# Point mutations in a minibinder against a polymerase/histidinol phosphatase domain protein

The site on this target, a polymerase/histidinol phosphatase N-terminal domain-containing protein, posed a problem of mixed chemistry: a single 90-residue minibinder faced exposed hydrophobic side chains, a cluster of basic residues and an acidic patch. Every binding outcome came from a prediction, and the structures were likewise computed rather than measured.

Target sequence: MLKADFHMHTHFSPDSEMAPEQLVRRSKKVGLTCIAVTDHNTTEGAFEVRELADFRVIIGEEVGTSEGEVTGLFLEETIPSGLTPLETAKRIKDQGGLVSLPHPFDRFRREVITRPGLEEVLPFADIVEVFNSRNNMDADNRKAYEFAEKHGLLTSGVSDAHTTIELGRTYVDMPVFDGTPEGFKTALAQGTIHGRKMTPLIHAVTTFTKIKKRLLQRR

Starting binder sequence: QLQSLLESHLALLRIARRQIEQNEPNPDGTYFIRFPGGMTIYVSRAENEELERNLIEEIPNQRRDAEIEAASGGMTRVERLRAARRQQQQ

The predicted pose of the binder on its target:
């Protein structure tokens, strides 16, 4: 069985200071054996993490589209931000990747995909995040579950970690797979979500990270 | 000079711990916490203690990583790994 988490950020994201080395070290400590690194608008952190890890690392990206965020998993290269949700989903599929819907229906996030955007992506969608440790409301997670069930989509539970201490809060317990996107889908379909929410305090920490990084980059 | 994010987070958890030590829990076992700047949360004692322990463990690791980077001319672990591979390939 794999202990897996498919949504996390490194310092390549504006709201995280987690170095790839720190991410790998903490992931091993909490017993994660399969991860996807999904930095905002880049695959660079995922490749660095994979280079360091002795466990499976899926190359991912949380892509900012014109209508909110869409996540690609099993990517080969970065997808540009700012494209439509439809074009983003097509590019994910053109690379042989999987389309995951991050934190859909979270009422407190500005980056949630719009309803029109969701309708554009739906024919390409593979996975819905039905539990995200950073979502404040259980009702929003329940809406995501109902959506996934209605449309026959796979479900995941994720940490959305931006700091090391968030790793291990949520994971999926799933069968070992062959490293392919299709093998992943088969294994995830048999997965069990083990989720714990983070306190709302973590959002203040992430906001502080964004401010600190902007100050350090001013020259 | 700015504090690390982990150190800032630990400071907030210690503010919360002090209020937990001074107050009674709500019926659901949580405590109301007020932070400087006006943010408020509800948190359990067990959750706050777990996060504090995790941060106490992680901060020395972060400092050690920074020391290794400084000793290598500012290279991250990935950069050091890549440099070593290039030297072996000659």
């Amino acid at each position: 069985m794999l202990k897996a988490d498919f949504h996390m950020h490194t310092h390549f994201s504006p709201d995280s200071e987690m170095a790839p080395e720190q991410l790998v070290r903490r992931s091993k400590k909490v017993g994660l054996t399969c991860i996807a690194v999904t930095d905002h608008n880049t695959t660079e952190g995922a490749f660095e993490v994979r280079e360091l890890a002795d466990f499976r690392v899926i190359i991912g990206e949380e892509v900012g589209t014109s209508e909110g965020e869409v996540t690609g998993l099993f990517l080969e290269e970065t997808i540009p931000s700012g494209l439509t949700p439809l074009e983003t989903a097509k590019r994910i599929k053109d690379q042989g990747g999987l389309v995951s819907l991050p934190h859909p229906f979270d009422r407190f996030r500005r980056e949630v995909i719009t309803r029109p955007g969701l309708e554009e992506v739906l024919p390409f969608a593979d996975i819905v995040e039905v539990f995200n440790s950073r979502n404040n409301m259980d009702a929003d997670n329940r809406k995501a579950y109902e959506f996934a069930e209605k449309h026959g989509l796979l479900t995941s539970g994720v940490s959305d970690a931006h700091t090391t201490i968030e790793l291990g809060r949520t994971y999926v317990d799933m069968p070992v797979f062959d490293g392919t996107p299709e093998g992943f889908k088969t294994a995830l379909a048999q997965g069990t979500i083990h989720g714990r929410k983070m306190t709302p305090l973590i959002h203040a920490v992430t906001t502080f990270t964004k401010i600190k990084k902007r100050l350090l980059q001013r020259r | 000079q700015l504090q690390s994010l982990l150190e800032s987070h630990l400071a907030l958890l210690r503010i919360a711990r002090r209020q937990i030590e001074q107050n009674e829990p709500n019926p659901d076992g949580t405590y109301f916490i007020r932070f400087p700047g006006g943010m408020t949360i509800y948190v359990s004692r067990a959750e706050n203690e777990e996060l504090e322990r995790n941060l106490i463990e992680e901060i020395p690791n972060q400092r050690r990583d920074a020391e290794i980077e400084a000793a290598s001319g500012g290279m991250t672990r990935v950069e050091r790994l890549r440099a070593a591979r290039r030297q072996q390939q000659q």

Each round made one mutation in the running best, initially the starting binder, and compared the variant with it.

## Round 1: E58W

When E58W was made, the binder was predicted to bind far worse. In binder helix 2, E58 had formed a salt bridge with target R26 and rested against target T164. Tryptophan removed the charge and added bulk, either of which may have been costly. The variant could not be placed reliably and was dropped.

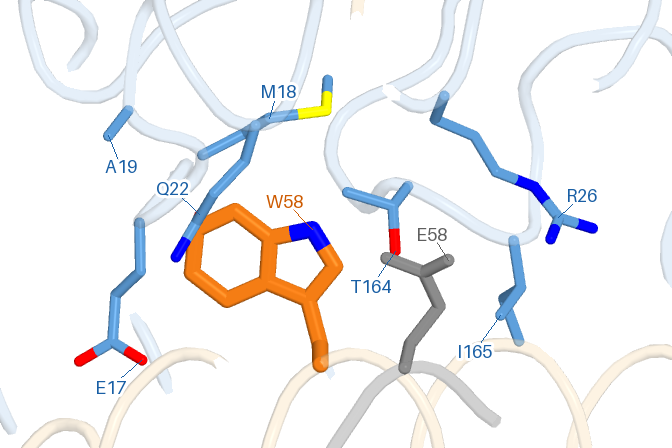
E58W laid onto the earlier pose near target R26 and T164, with the old side chain gray, the new one orange and target residues blue. These views use one predicted model apiece and draw its polar contacts as dashes; some don't hold up in repeat predictions, and the text doesn't count them.

## Round 2: E50F

The E50F mutant was classified, by prediction, as strongly affinity-reducing. Binder E50, also in helix 2, had paired with target loop residues R169 and R196. Phenylalanine cannot balance their positive charge, which may explain why no dependable complex emerged. Glutamate was kept.

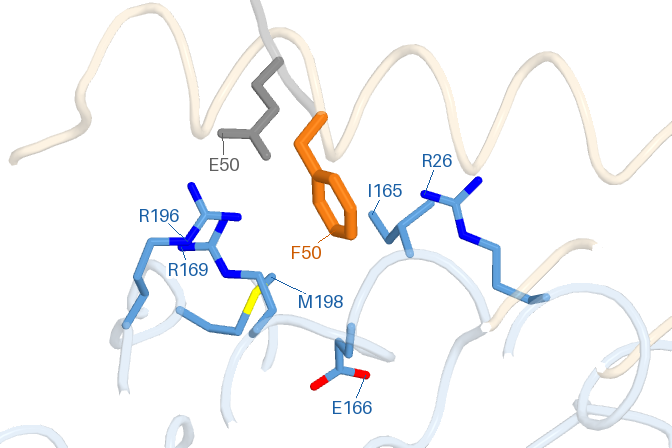
E50F laid onto the earlier pose, beside target R169 and R196.

## Round 3: Q3P

The Q3P substitution enhanced predicted affinity for the target. In the binder's N-terminal loop, proline preserved glutamine's backbone hydrogen bond to target K212, while binder E58 gained a hydrogen bond to target T164. Proline restricts backbone rotation and may have steadied the loop, although the local contacts offered no explanation. This variant became the running best.

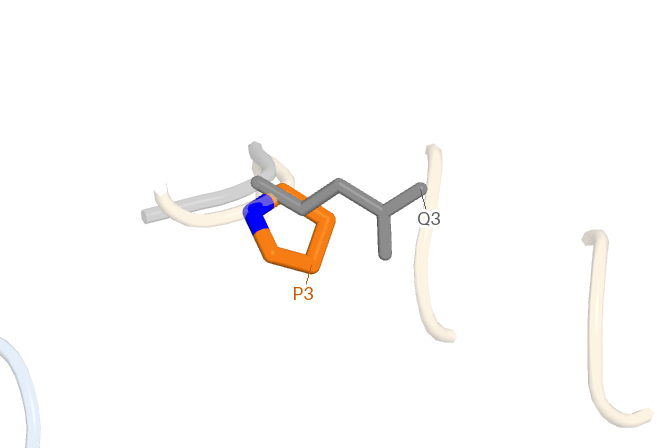
Q3P in close-up, with no target residue near enough to be drawn.

## Round 4: L55F

With L55F in place, modelled binding was far weaker than for the running best. Binder L55, in helix 2, had lain against target I165. Phenylalanine is also hydrophobic, so its larger, rigid ring was the likelier difficulty. The variant's position on the target remained uncertain, and leucine stayed.

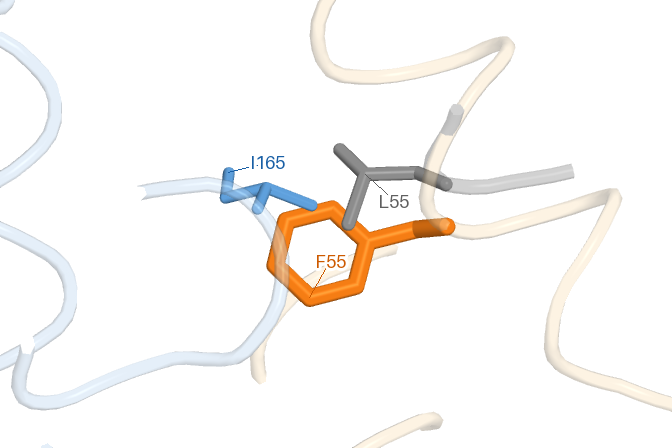
L55F beside target I165.

## Round 5: F35I

When F35I was made, the binder was expected to bind about equally well. Both side chains reached target L201 from binder strand 1, suggesting that this hydrophobic contact did not require an aromatic ring. Elsewhere, binder N54 and E57 lost their polar links to target R26. The mutation was not carried forward.

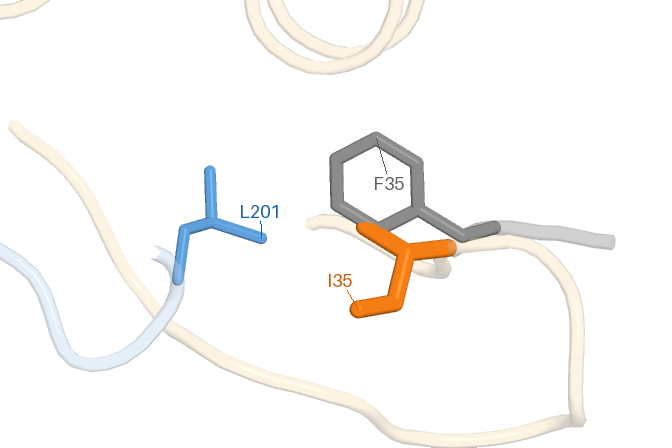
F35I next to target L201.

## Round 6: M39L

The M39L mutant was computed to be affinity-neutral. In binder strand 2, methionine had contacted target A204, whereas the shorter, branched leucine only grazed target L201. Binder N54 also lost its hydrogen bond to target R26. These contacts apparently contributed little, and the running best was unchanged.

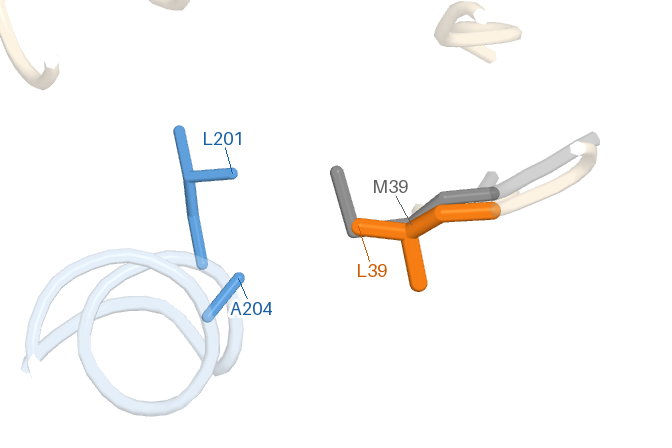
M39L with target L201 and A204.

## Round 7: Q62L

The Q62L substitution was roughly neutral with respect to predicted affinity. In binder helix 2, glutamine had scarcely reached target Q22; leucine settled against it, and binder E47 gained a salt bridge to target R196. A nonpolar group may earn little from meeting a polar amide. Glutamine was retained.

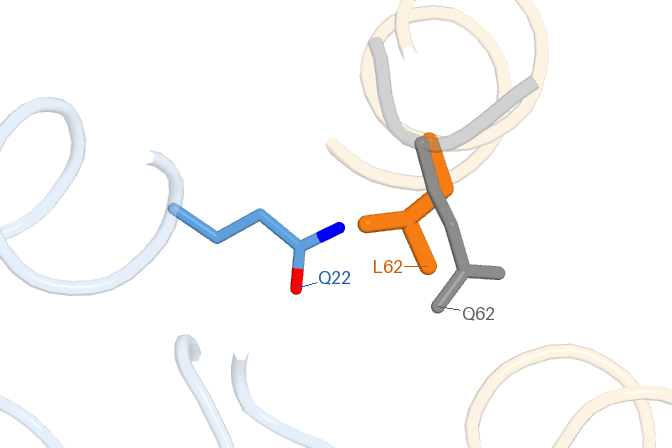
Q62L beside target Q22.

## Round 8: E58K

With E58K in place, predicted binding was far weaker than for the running best. Binder E58 had supplied a salt bridge to target R26 and a hydrogen bond to target T164. Lysine reversed the charge, probably turning attraction to the arginine into repulsion. No reliable bound arrangement was found, and the variant was discarded.

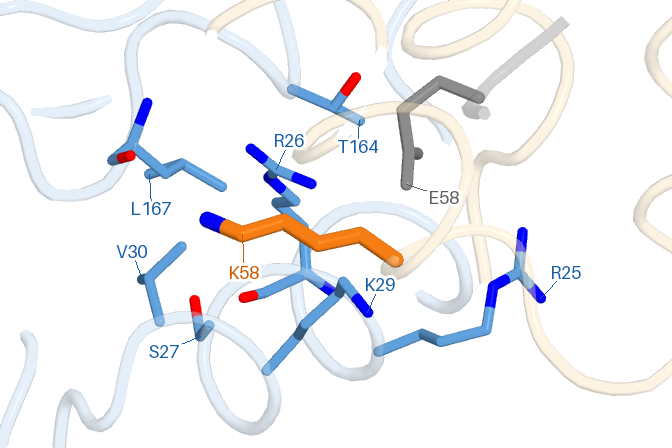
E58K laid onto the earlier pose, among target R25, R26, K29 and T164.

## Round 9: D65P

When D65P was made, the binder was modelled as binding far worse. Despite lying near the like-charged target E21, binder D65 had formed a salt bridge with target R25 and a hydrogen bond with target Q22. Proline made no lasting contact and may also have distorted helix 2: binder N54 and E57 lost their links to target R26, while binder E58 and N61 picked up target R25. Aspartate stayed.

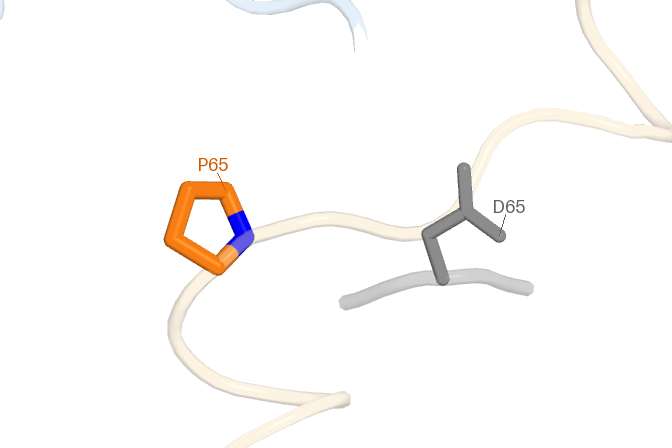
D65P, with the old binder laid onto the new pose and no target residue near enough to be drawn.

## Round 10: L5A

The L5A mutant was classified, by prediction, as strongly affinity-enhancing. In binder helix 1, alanine kept the backbone hydrogen bond to target E17 but gave up leucine's packing against target T163, V205 and T209. Binder E58 shifted its packing from target T164 to I165, and binder N54 lost its hydrogen bond to target R26.

Lost contacts alone could not explain the gain. Leucine may have crowded this spot, with the smaller alanine allowing a better overall fit. Q3P+L5A became the running best.

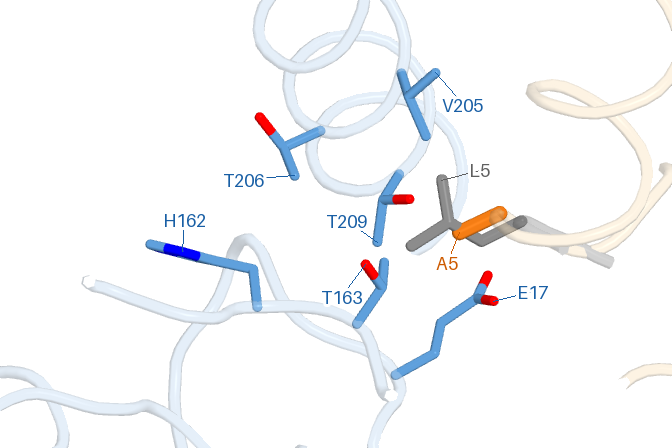
L5A with target E17, T163, V205 and T209.

## Round 11: H9D

The H9D substitution greatly reduced predicted affinity. Like histidine, aspartate lay against target V205 from binder helix 1, but shielding a carboxylate from water beside a nonpolar group was probably costly. Nearby contacts rearranged, and binder A5 lost its backbone hydrogen bond to target E17. The variant was dropped.

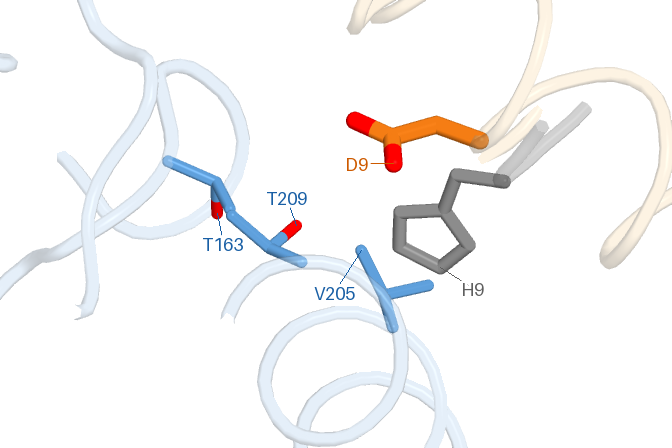
H9D near target T163, V205 and T209, with the old binder laid onto the new pose.

## Round 12: H9M

With H9M in place, computed binding was about the same as for the running best. Methionine kept histidine's contact with target V205 and also reached target L201, while binder N54 and E58 lost their packing against target I165. The contrast with aspartate suggested that this position tolerated nonpolar character better than negative charge. Histidine was retained.

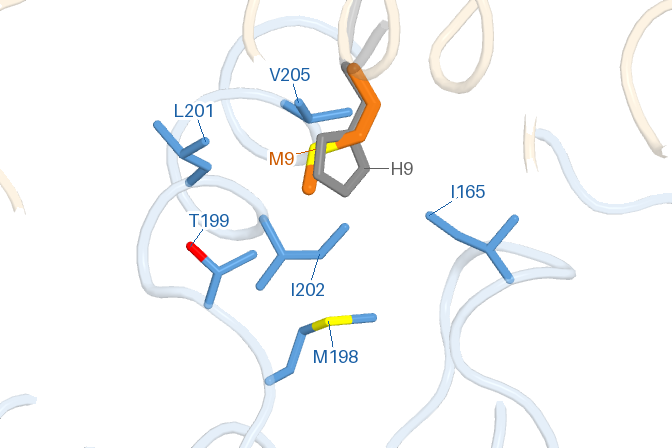
H9M with target I165, L201 and V205.

## Round 13: R85K

When R85K was made, the binder was predicted to bind about equally well. In binder helix 3, arginine had formed a salt bridge with target E51, which lysine only brushed. The bridge seemed dispensable, perhaps because binder R82 also paired with that glutamate and the positive charge was conserved. The mutation was not adopted.

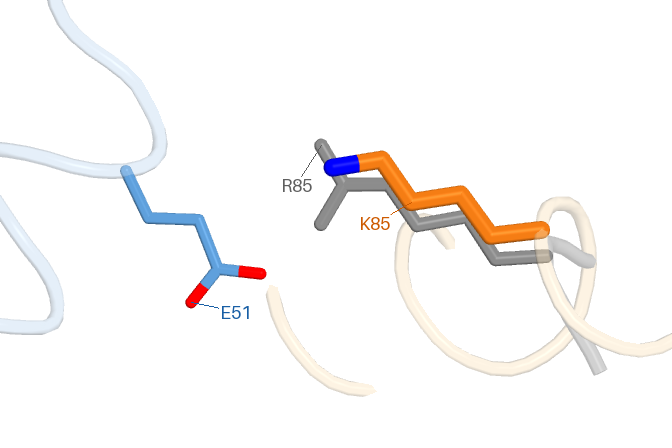
R85K beside target E51.

## Round 14: E58L

The E58L mutant was computed to be affinity-reducing. Leucine fitted against target R26, T164 and I165, but could form neither glutamate's salt bridge to the arginine nor its hydrogen bond to the threonine. The penalty was milder than those seen earlier with tryptophan or lysine, plausibly because leucine added neither a large ring nor a repelling charge. Glutamate stayed.

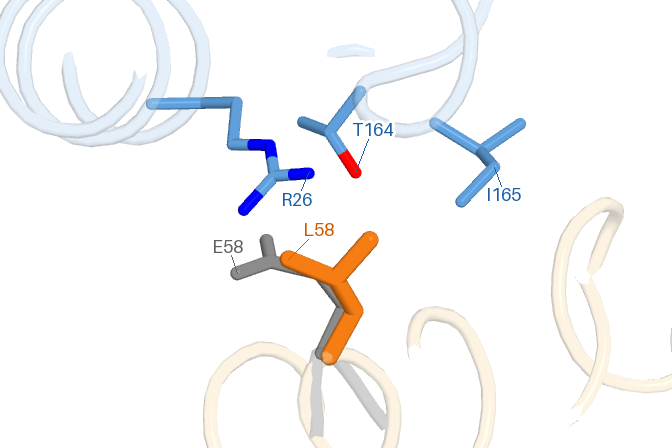
E58L with target R26, T164 and I165.

## Round 15: L6F

The L6F substitution sharply reduced modelled affinity. In binder helix 1, leucine had rested on target T163, whereas phenylalanine made only glancing contact with target T164. Binder E58 lost its hydrogen bond to target T164 and its packing against target I165, suggesting that the ring disturbed the fit along this loop. Contacts gained elsewhere did not compensate, and leucine was kept.

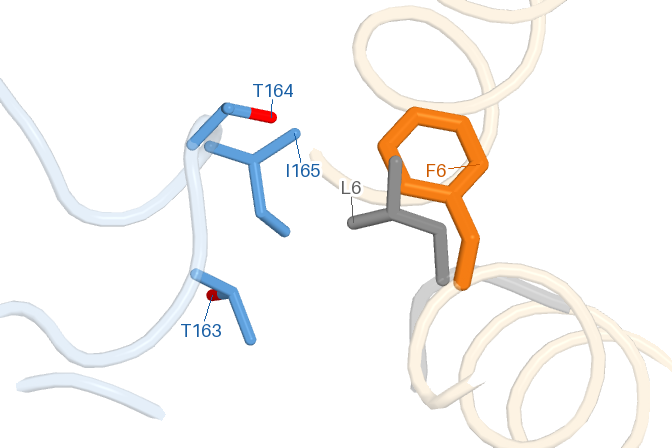
L6F near target T163, T164 and I165.

## Round 16: I41T

With I41T in place, predicted binding roughly matched that of the running best. In binder strand 2, isoleucine had covered target P200 and L201; the smaller, more polar threonine kept only the latter. Binder L12 also lost contact with target L201. This part of the interface appeared tolerant, but the mutation was not carried forward.

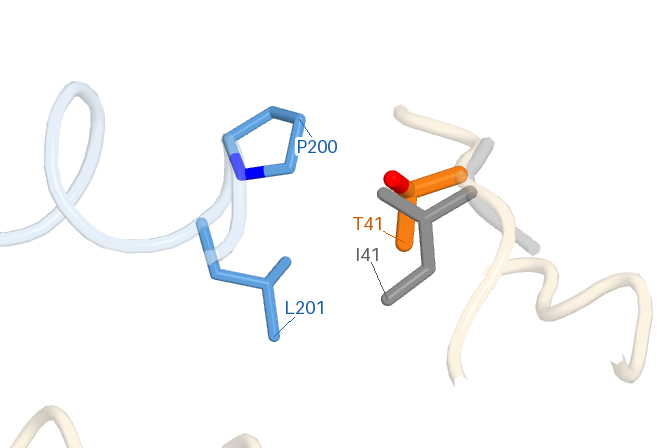
I41T beside target P200 and L201.

## Round 17: V78R

When V78R was made, the binder was expected to bind worse. In binder helix 3, valine had nestled against target E48 and L52. Arginine formed salt bridges with target E48 and E51 but left target L52, and binder D65 lost its hydrogen bond to target Q22. The new ion pairs may not have repaid the lost hydrophobic contact. Valine was retained.

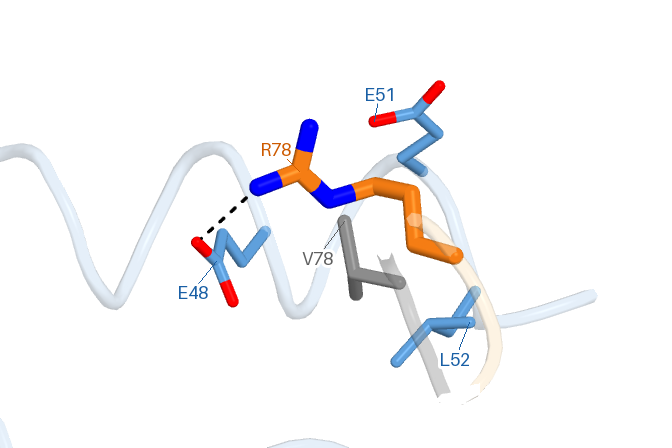
V78R with target E48, E51 and L52.

## Final design: Q3P+L5A

The best design overall carried Q3P+L5A. It was predicted to bind far better than the starting binder, and its interface was modelled with confidence.

Final binder sequence: QLPSALESHLALLRIARRQIEQNEPNPDGTYFIRFPGGMTIYVSRAENEELERNLIEEIPNQRRDAEIEAASGGMTRVERLRAARRQQQQ

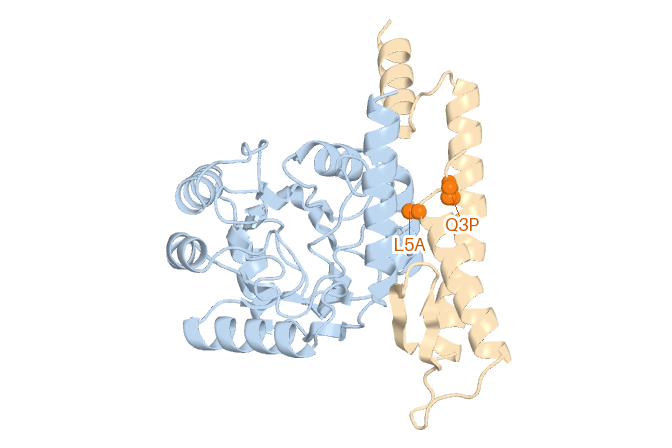
The final complex, with the target pale blue, the binder pale orange and the Q3P and L5A side chains as orange spheres.

The predictions favored acidic side chains along binder helix 2: E50 facing target R196, E58 engaging target R26 and T164, and D65 meeting target R25 and Q22. Binder E47 and E57 added salt bridges but were not varied. Leucine was preferred to phenylalanine at binder positions 6 and 55, against target T163 and I165, and valine to arginine at binder position 78, against target L52. Near the binder's N terminus, the predictions favored proline at position 3 and a small side chain at position 5.

Binder positions 35, 39, 41, 62 and 85 tolerated the replacements tried, as position 9 tolerated methionine. The predictions argued against removing the acids at binder positions 50 and 58, placing proline at 65, setting a negative charge against target V205, or introducing aromatic bulk beside the target loop from T163 to I165.